# Antibody Fv designs against SdhE

The target is the FAD assembly factor SdhE from Ichthyocystis.

Target sequence: MIEDDLRRLRWRCRRGMLELDIVLSEFLDDHASSLTEQQVGFLLRFLEFPDPYIFNALFSGCFSSGDPEVDSIIAMIK

Starting Fv, numbered sequentially along each chain: VH: QVQLEQSGAEVKKPGSSVKVSCKASGPDLDPPLNSWVRQAPGQGLEWMGRIHTNYGIANYAQKFQGRVTFTADKSTATSYMELRSLKSEDTAVYYCARTEELDKVLEIAVWGLGTTVTVSS VL: DIVMTQSPLSLPVIPGEPASISCRSSQSLLRSSGKNYLDWYLQKPGQSPQLLIYLASKRFSGVPDRFSGSGSGTDFTLTISRVEAEDVGVYYCLQSYRLLPPTFGGGTKLEIK

Predicted starting complex, target first:
Amino acid sequence: MIEDDLRRLRWRCRRGMLELDIVLSEFLDDHASSLTEQQVGFLLRFLEFPDPYIFNALFSGCFSSGDPEVDSIIAMIK
Amino acid sequence: QVQLEQSGAEVKKPGSSVKVSCKASGPDLDPPLNSWVRQAPGQGLEWMGRIHTNYGIANYAQKFQGRVTFTADKSTATSYMELRSLKSEDTAVYYCARTEELDKVLEIAVWGLGTTVTVSS
Amino acid sequence: DIVMTQSPLSLPVIPGEPASISCRSSQSLLRSSGKNYLDWYLQKPGQSPQLLIYLASKRFSGVPDRFSGSGSGTDFTLTISRVEAEDVGVYYCLQSYRLLPPTFGGGTKLEIK
Repeated sequence: MIEDDLRRLRWRCRRGMLELDIVLSEFLDDHASSLTEQQVGFLLRFLEFPDPYIFNALFSGCFSSGDPEVDSIIAMIK
Repeated sequence: QVQLEQSGAEVKKPGSSVKVSCKASGPDLDPPLNSWVRQAPGQGLEWMGRIHTNYGIANYAQKFQGRVTFTADKSTATSYMELRSLKSEDTAVYYCARTEELDKVLEIAVWGLGTTVTVSS
Repeated sequence: DIVMTQSPLSLPVIPGEPASISCRSSQSLLRSSGKNYLDWYLQKPGQSPQLLIYLASKRFSGVPDRFSGSGSGTDFTLTISRVEAEDVGVYYCLQSYRLLPPTFGGGTKLEIK
């Protein structure tokens, strides 16, 4: 259940864009064992966006997705 | 090996702006991340921000937010830093620097030679 | 922002002797992967900075093995086992733990006596 979601999450974090692959892989190494099922879900929704959107969200200082739950995950990655 | 060529020295008056260029050349330009770092005379290094040169997405240190703009021209592999409303305190050497992937992390590894900007009346 | 504090500010050395430079961060730079996000740069007189050490202890390509980095968490050391005349310049640490912003230490000037 959460293990399947974590495996899917690691797959979705492999974007083929080197800078995203590095940042997202490191985030999962730090946090995967402590993420709640809700947080995994928020992160999976975030990862459905295209790579330019995800890069802007993670590397900009003033980004908001308009969804506070997704924004909380973005802040954890930063 | 990637090399960074910066535009030449500039002398500017207070209140004006300056635009420094940084052209990347070499076989591998991935990831396409450039940083800008400045150094006032006799002072340390100060990170100004970065730009993703493929998407044109820039991040600025809070101190420079609103005064600096980074742009990029992917077709020429050139990035630009424009600093507006210049003050004497902006007199510095301005470096562009390139990020490389080293052991699965992003590191600022390649530096341009710097561009001296002098702001004086 | 993470504050990086270097000591000493100036370090006069005799060629052939060892040197050590300290860098301390206001918070831990260690991630659960075991990586310490601390880099060392050298700026020789009249030159741009050059990367020496990344991930606290890994030498960048072309850097002589007399340079070594150590430490973890908040306390880091750059060691030069036998200083050569070409090693003069200002040494900076940089934390890359935060994407926005990374921050430099204030610098340590290495001088030949």

Nothing here is measured: the structures are computer models, and each effect reflects how the predicted interface is rated.

## VH Leu33→Gln/Arg50→Gln

Q: VH Leu33 in CDR-H1 rests against target Phe55, and VH Arg50 in CDR-H2 against target Phe59. What happens when both become glutamine?

A: The pair is predicted to be neutral, and the starting design remains the baseline. Gln33 only grazes target Glu19, and Gln50 target Phe59. VL Leu99 gains contact with target Leu58 and Lys78, which may offset the lost packing.

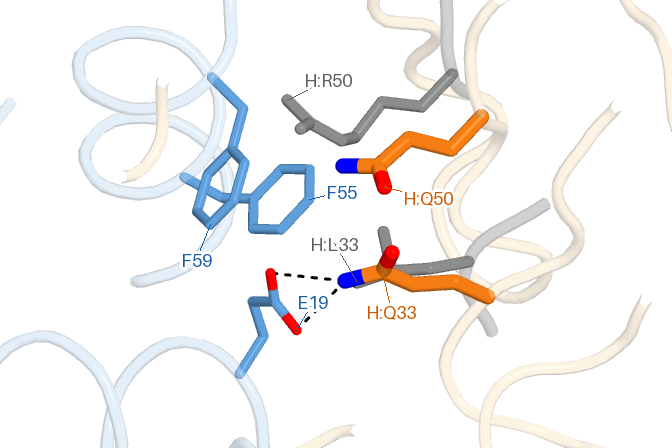
VH Leu33→Gln/Arg50→Gln beside target Glu19, Phe55 and Phe59, with old side chains in gray, new ones in orange and target residues in blue. Here and below, any dashes link polar atoms that lie close in one sampled model; the text counts only contacts that most of the models share.

## VH Val105→Ser and VL Leu100→Arg

Q: VH Val105 in CDR-H3 brushes target Ile22, and VL Leu100 in CDR-L3 brushes target Phe59, Ser60 and Gly61. How do polar replacements fare?

A: This mutant ranks higher and becomes the baseline. Neither new residue keeps a steady hold on the target, so contacts do not explain the gain. Polar side chains may simply suit these marginal positions.

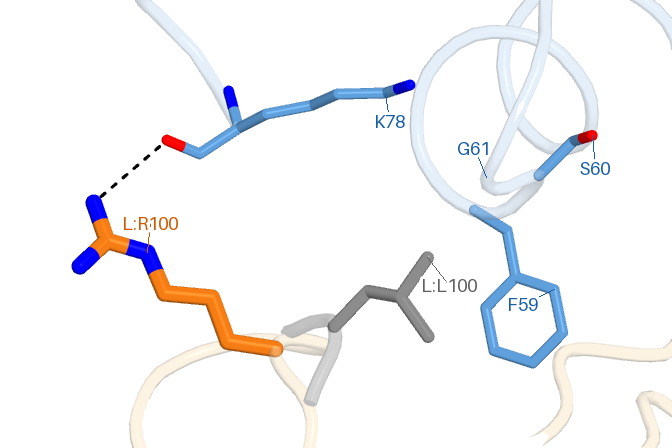
VL Leu100→Arg with target Phe59, Ser60, Gly61 and Lys78.

## VH Arg50→Phe and VL Arg31→Gly

Q: VH Arg50 now lightly touches target Phe59, as VL Arg31 in CDR-L1 does target Asp30. What if both arginines go?

A: The swaps are predicted to be severely damaging, and no reliable complex emerges. Losing a positive charge near target Asp30 could matter, as could fitting a rigid ring at VH position 50.

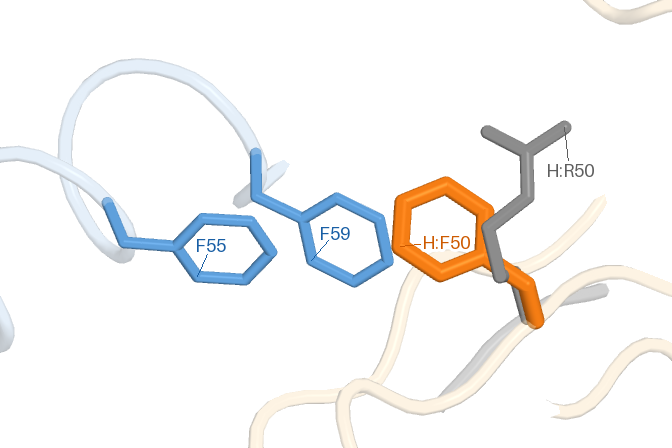
VH Arg50→Phe, overlaid on the earlier pose, with target Phe55 and Phe59.

## VH Asp30→Ile/Leu33→Val

Q: In CDR-H1, VH Asp30 contacts target Leu18 and sits near the like charge of target Glu19, while VH Leu33 meets target Phe55. What do isoleucine and valine do here?

A: The mutant ranks far lower, with no dependable binding pose. Any relief of charge repulsion is apparently outweighed, perhaps because two β-branched residues reshape the loop.

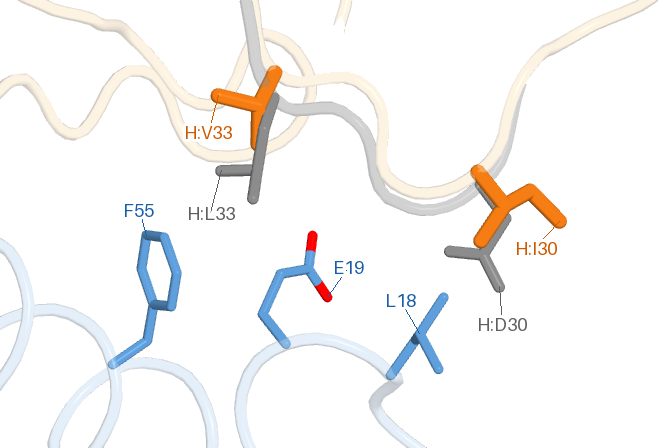
VH Asp30→Ile/Leu33→Val with target Leu18, Glu19 and Phe55.

## VH Tyr55→His/Ile57→His/Leu106→Ile

Q: In CDR-H2, VH Tyr55 lies against target Met17 and Pro52, and VH Ile57 against target Phe55 and Asn56. VH Leu106 in CDR-H3 meets target Glu19 and Ile22. What comes of changing all three?

A: The combination is predicted to be strongly deleterious, and the Fv cannot be placed with confidence. Polar histidines probably suit this largely nonpolar patch poorly, though Ile106 may contribute.

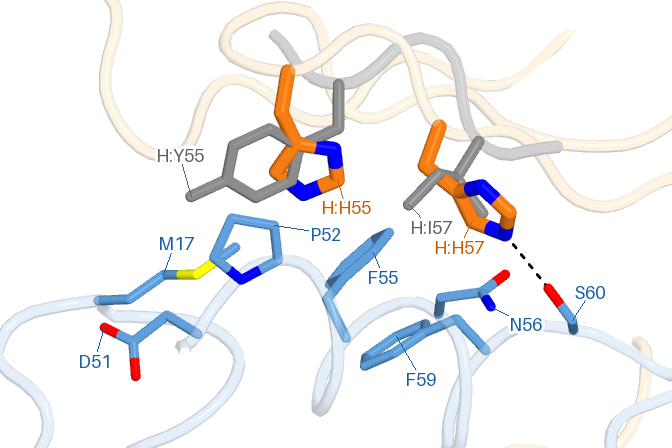
VH Tyr55→His/Ile57→His with target Met17, Asp51, Pro52, Phe55, Asn56, Phe59 and Ser60.

## VH Leu33→His/Lys104→Phe

Q: VH Leu33 contacts target Phe55, and VH Lys104 in CDR-H3 skims target Ile22 and Glu26. How do rings fare at these positions?

A: They rank far below the baseline, leaving the binding mode uncertain. Histidine may fit poorly where leucine sat, and phenylalanine removes a positive charge beside an acidic target helix.

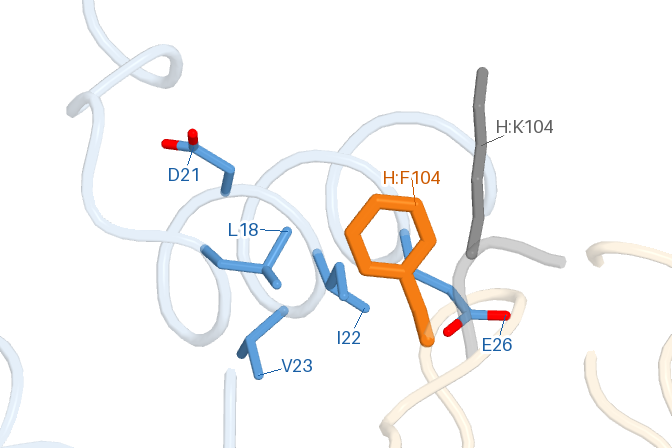
VH Lys104→Phe, overlaid on the earlier pose, with target Leu18, Asp21, Ile22, Val23 and Glu26.

## VH Leu33→Tyr/Leu106→Ser

Q: VH Leu33 touches target Phe55, and VH Leu106 touches target Glu19 and Ile22. What if the first grows and the second shrinks, each gaining a hydroxyl?

A: The change is predicted to be highly damaging. Tyr33 contacts target Glu19 and Phe55, and Ser106 hydrogen-bonds to that glutamate but leaves target Ile22. The new bond probably cannot repay the lost nonpolar packing, and VH Asp30 also loses target Leu18.

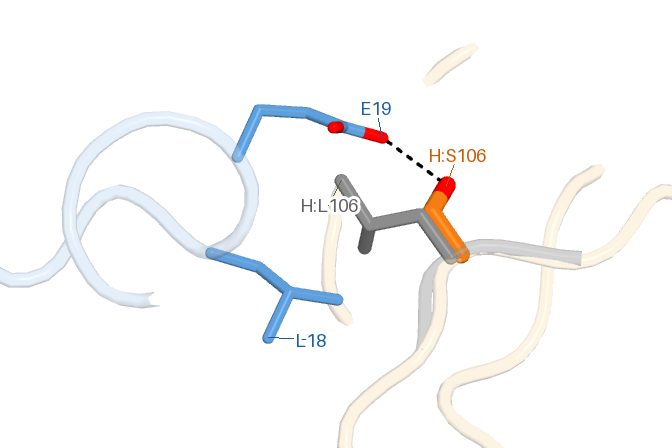
VH Leu106→Ser with target Leu18 and Glu19, the old binder overlaid on the new pose.

## VH Pro32→Leu/Tyr55→Trp

Q: VH Pro32 in CDR-H1 grazes target Glu19, and VH Tyr55 covers target Met17 and Pro52. What is the effect of larger side chains?

A: This mutant ranks lower. Both new residues keep the old partners, so the bulk reaches nothing new. VH Asp30 and Pro31 lose contact with target Leu18 and Glu19 respectively, suggesting that CDR-H1 is displaced.

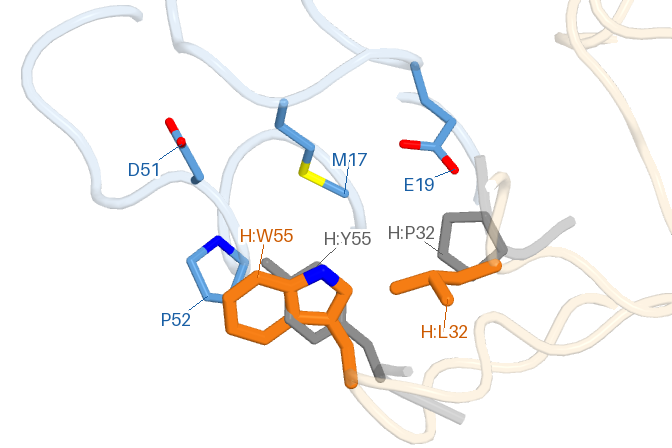
VH Pro32→Leu/Tyr55→Trp with target Met17, Glu19, Asp51 and Pro52.

## VL Tyr97→Asp/Leu99→Ile

Q: In CDR-L3, VL Tyr97 has no stable target contact, while VL Leu99 sits against target Val23 and Phe59. How do aspartate and isoleucine compare?

A: The pair is predicted to be deleterious, although Ile99 keeps both partners and adds target Leu58 and Lys78. Asp97 makes no steady contact, but its charge may be unwelcome near an acidic target surface.

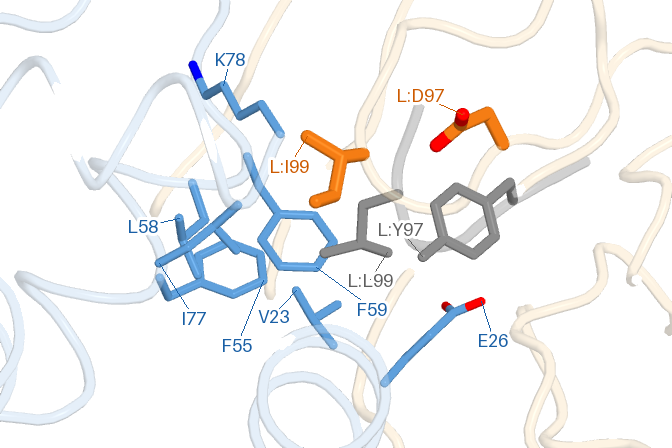
VL Tyr97→Asp/Leu99→Ile with target Val23, Glu26, Phe55, Leu58, Phe59, Ile77 and Lys78.

## VH His52→Asn/Ile57→Leu/Lys104→Arg

Q: VH His52 in CDR-H2 hydrogen-bonds to target Glu19 and touches target Met17 and Phe55. VH Ile57 meets target Phe55 and Asn56, and VH Lys104 skims target Ile22 and Glu26. What do these swaps bring?

A: Together they are predicted to be advantageous, and all three enter the baseline. The pose shifts. Asn52 keeps the bond to target Glu19, Leu57 spans target Met17, Pro52 and Phe55, and Arg104 contacts target Ile22 and hydrogen-bonds to target Ser25. VH Leu106 gains target Leu18, and VH Asp30 moves away from target Glu19. Better packing and less repulsion could both contribute.

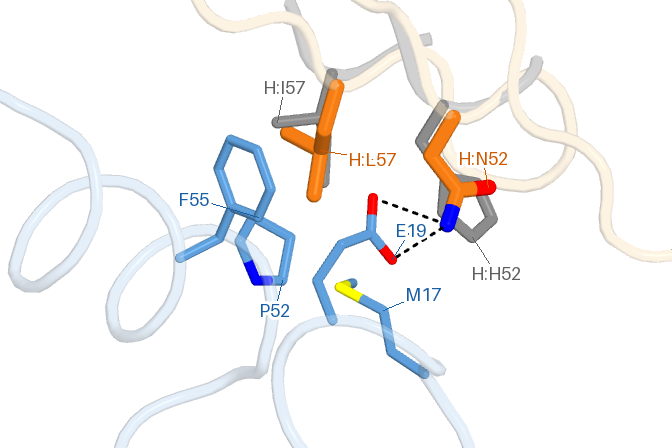
VH His52→Asn/Ile57→Leu with target Met17, Glu19, Pro52 and Phe55, the old binder overlaid on the new pose.

## VH Tyr55→Asp/Leu106→Arg

Q: VH Tyr55 now rests on target Met17, and VH Leu106 on target Leu18 and Ile22. How do charged replacements fare?

A: The mutant ranks much lower and yields no trustworthy pose. Both swaps put a charge against nonpolar side chains, which probably cannot compensate for the water it must shed.

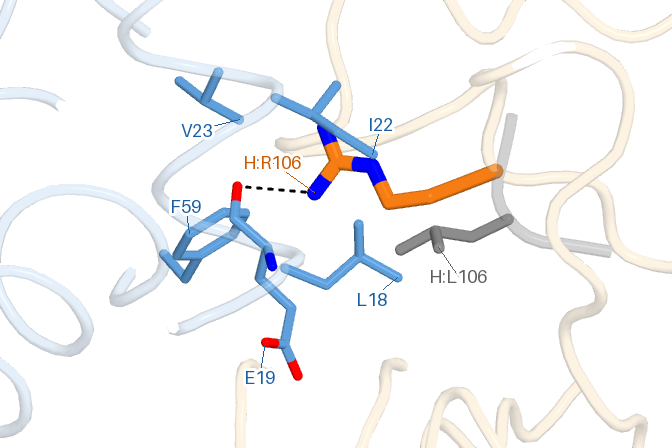
VH Leu106→Arg with target Leu18, Glu19, Ile22, Val23 and Phe59.

## VH Pro32→Phe/Asn34→Val

Q: Neither VH Pro32 nor VH Asn34 now touches the target consistently. What happens when these CDR-H1 residues become phenylalanine and valine?

A: The mutant ranks higher and is the new baseline. Neither replacement contacts the target steadily, and VH Arg104 loosens from target Ile22. The benefit may be indirect, through the shape of the loop that carries VH Leu33.

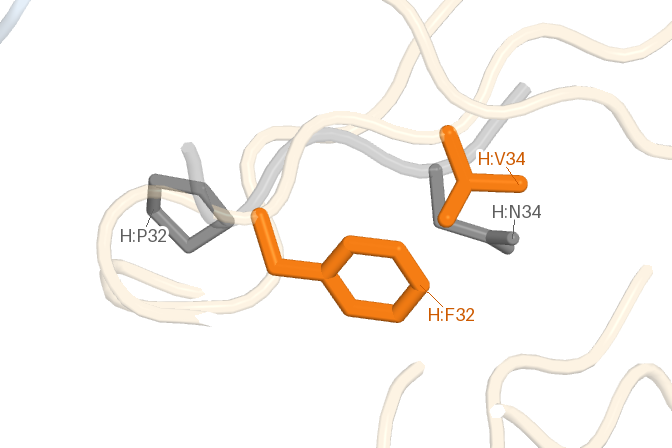
VH Pro32→Phe/Asn34→Val, with no target residue near enough to be drawn.

## VH Leu57→Ser/Arg104→Lys

Q: VH Leu57 spans target Met17, Pro52 and Phe55, while VH Arg104 brushes target Asp21, Ile22, Ser25 and Glu26. What do serine and lysine do?

A: They are predicted to be deleterious. Ser57 keeps only target Phe55, and Lys104 grazes just target Ile22 and Glu26. Reduced coverage at either site could be responsible.

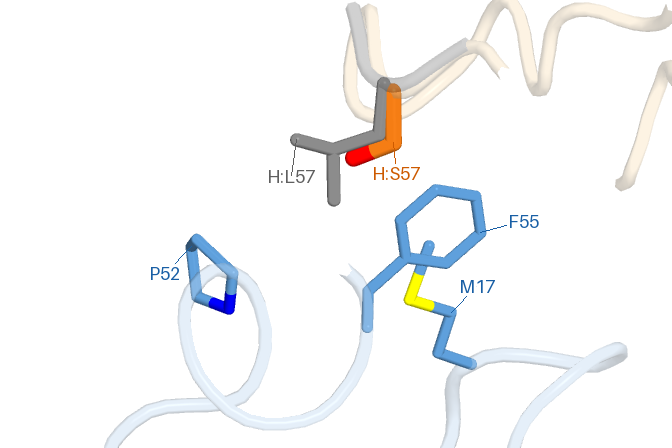
VH Leu57→Ser with target Met17, Pro52 and Phe55.

## VH Leu33→Phe/Leu57→Pro

Q: VH Leu33 now contacts target Leu18 and Glu19, and VH Leu57 target Met17, Pro52 and Phe55. What if both leucines are replaced?

A: This mutant falls far down the ranking, with no convincing complex. Phenylalanine may crowd position 33, and proline may distort CDR-H2.

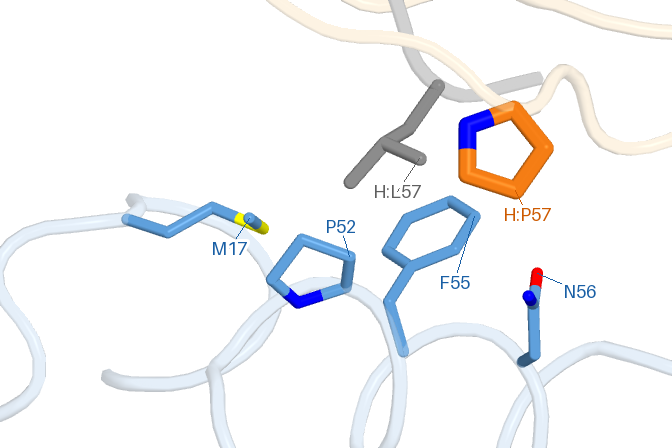
VH Leu57→Pro, overlaid on the earlier pose, with target Met17, Pro52, Phe55 and Asn56.

## VH Leu57→Ile/Arg104→Lys

Q: VH Leu57 covers target Met17, Pro52 and Phe55, and VH Arg104 skims the helix around target Ile22. What follows from restoring the starting residues?

A: The mutant ranks lower. Ile57 keeps all three partners, and Lys104 lightly touches target Ile22, Ser25 and Asp29, so contacts explain little. Both mutants that restore Lys104 lose ground, hinting that arginine is preferred, but neither isolates it.

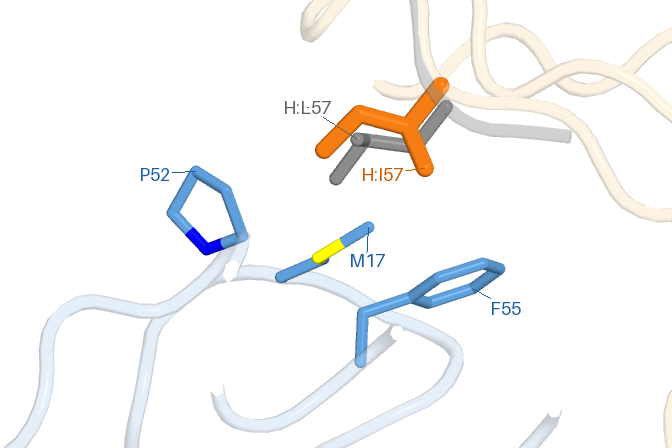
VH Leu57→Ile with target Met17, Pro52 and Phe55.

## VH Asn52→Arg/Leu57→Val

Q: VH Asn52 hydrogen-bonds to target Glu19, and VH Leu57 lies across target Met17, Pro52 and Phe55. How do arginine and valine compare?

A: The pair is predicted to be very damaging, although Arg52 forms a salt bridge with target Glu19. Val57 trades target Met17 and Pro52 for Asn56 and Ser60, and VH Leu106 loses target Leu18. The lost nonpolar packing may outweigh the charge pair.

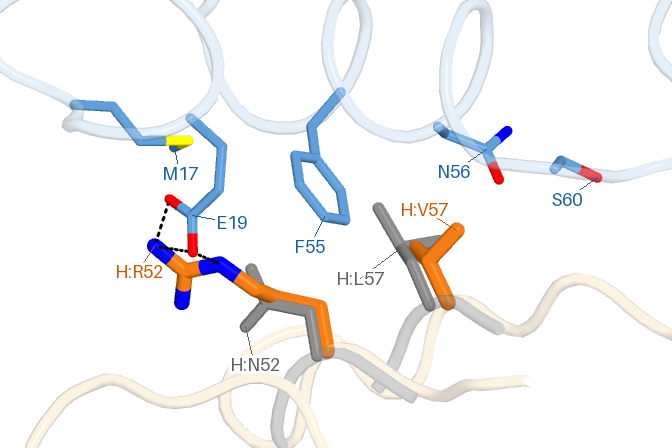
VH Asn52→Arg/Leu57→Val with target Met17, Glu19, Phe55, Asn56 and Ser60, the old binder overlaid on the new pose.

## VH Leu33→Ile and VL Arg98→Ile/Pro102→Leu

Q: VH Leu33 meets target Leu18 and Glu19. In CDR-L3, VL Arg98 touches target Val23 and forms a salt bridge with target Glu26, while VL Pro102 has no steady partner. What do these swaps do?

A: They rank below the baseline. Ile33 keeps only target Leu18, and neither new VL residue holds the target. VL Arg31 also loses its salt bridge to target Glu26, and the loss of both bridges is a plausible cause.

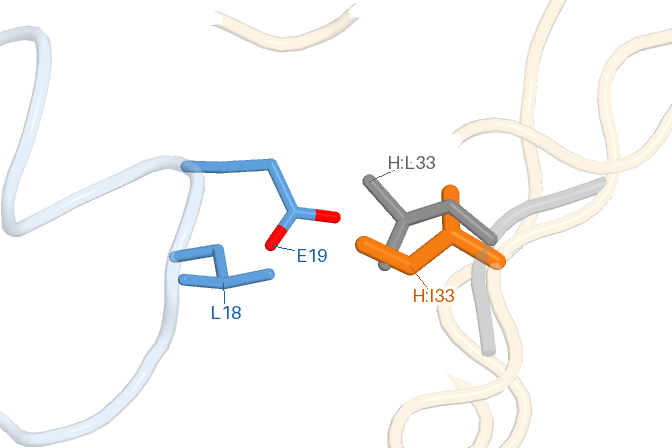
VH Leu33→Ile with target Leu18 and Glu19.

## VH Arg50→Met/Ala58→Trp

Q: In CDR-H2, VH Arg50 grazes target Glu19 and Phe59, and VH Ala58 grazes target Phe55. How do methionine and tryptophan fare?

A: The swaps are predicted to be sharply deleterious. Met50 settles against target Phe59, while Trp58 still only brushes target Phe55. The tryptophan may strain the loop. Lost charge could contribute, though Gln50 was tolerated in an earlier pair.

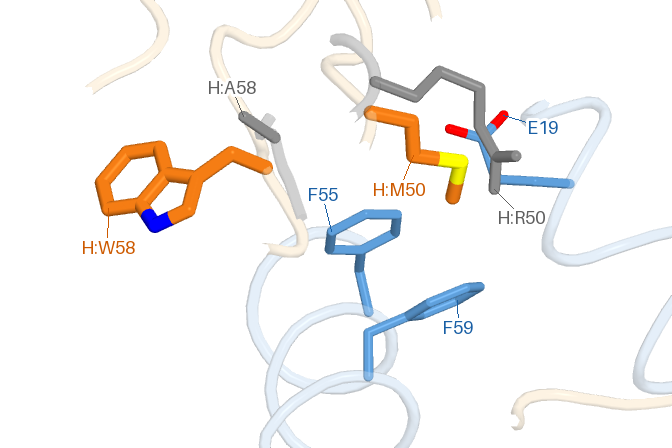
VH Arg50→Met/Ala58→Trp with target Glu19, Phe55 and Phe59.

## The final design

The best design carries VH Pro32→Phe/Asn34→Val/His52→Asn/Ile57→Leu/Lys104→Arg/Val105→Ser and VL Leu100→Arg. It ranks far above the start, and its interface is predicted with moderate confidence.

Final Fv: VH: QVQLEQSGAEVKKPGSSVKVSCKASGPDLDPFLVSWVRQAPGQGLEWMGRINTNYGLANYAQKFQGRVTFTADKSTATSYMELRSLKSEDTAVYYCARTEELDRSLEIAVWGLGTTVTVSS VL: DIVMTQSPLSLPVIPGEPASISCRSSQSLLRSSGKNYLDWYLQKPGQSPQLLIYLASKRFSGVPDRFSGSGSGTDFTLTISRVEAEDVGVYYCLQSYRLRPPTFGGGTKLEIK

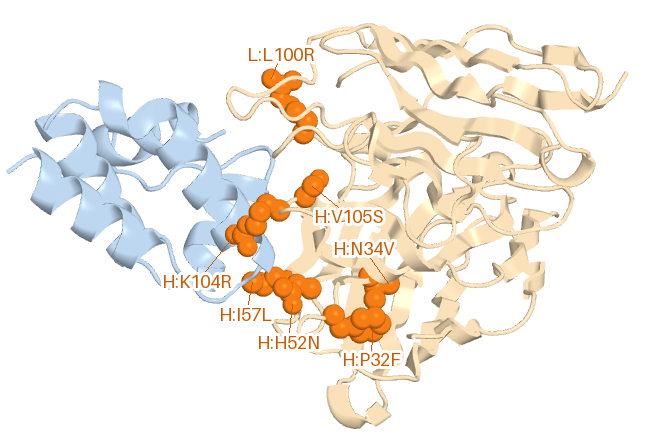
The final complex, with the target in pale blue, the binder in pale orange and side chains changed from the start as orange spheres.

## What SdhE wants from a binder

The predictions favor nonpolar side chains over the target's hydrophobic patches. VH Tyr55 covers target Met17, and VH Leu57 spans Met17, Pro52 and Phe55. VH Leu33 meets target Leu18, VH Leu106 meets Leu18 and Ile22, and VL Leu99 reaches Val23, Leu58, Phe59 and Ile77.

They also favor hydrogen-bond donors and positive charges at the acidic residues: VH Asn52 for target Glu19, VL Arg31, Tyr37 and Arg98 for target Glu26, and VL Arg31 and Ser32 for target Asp30. Arginine appears to suit VH position 104.

The models disfavor mutants with rings at VH 33, charges at VH 55 and 106, small or polar residues at VH 57, or loss of VL Arg31 or Arg98. Because every swap comes with others, these preferences are inferences rather than isolated effects.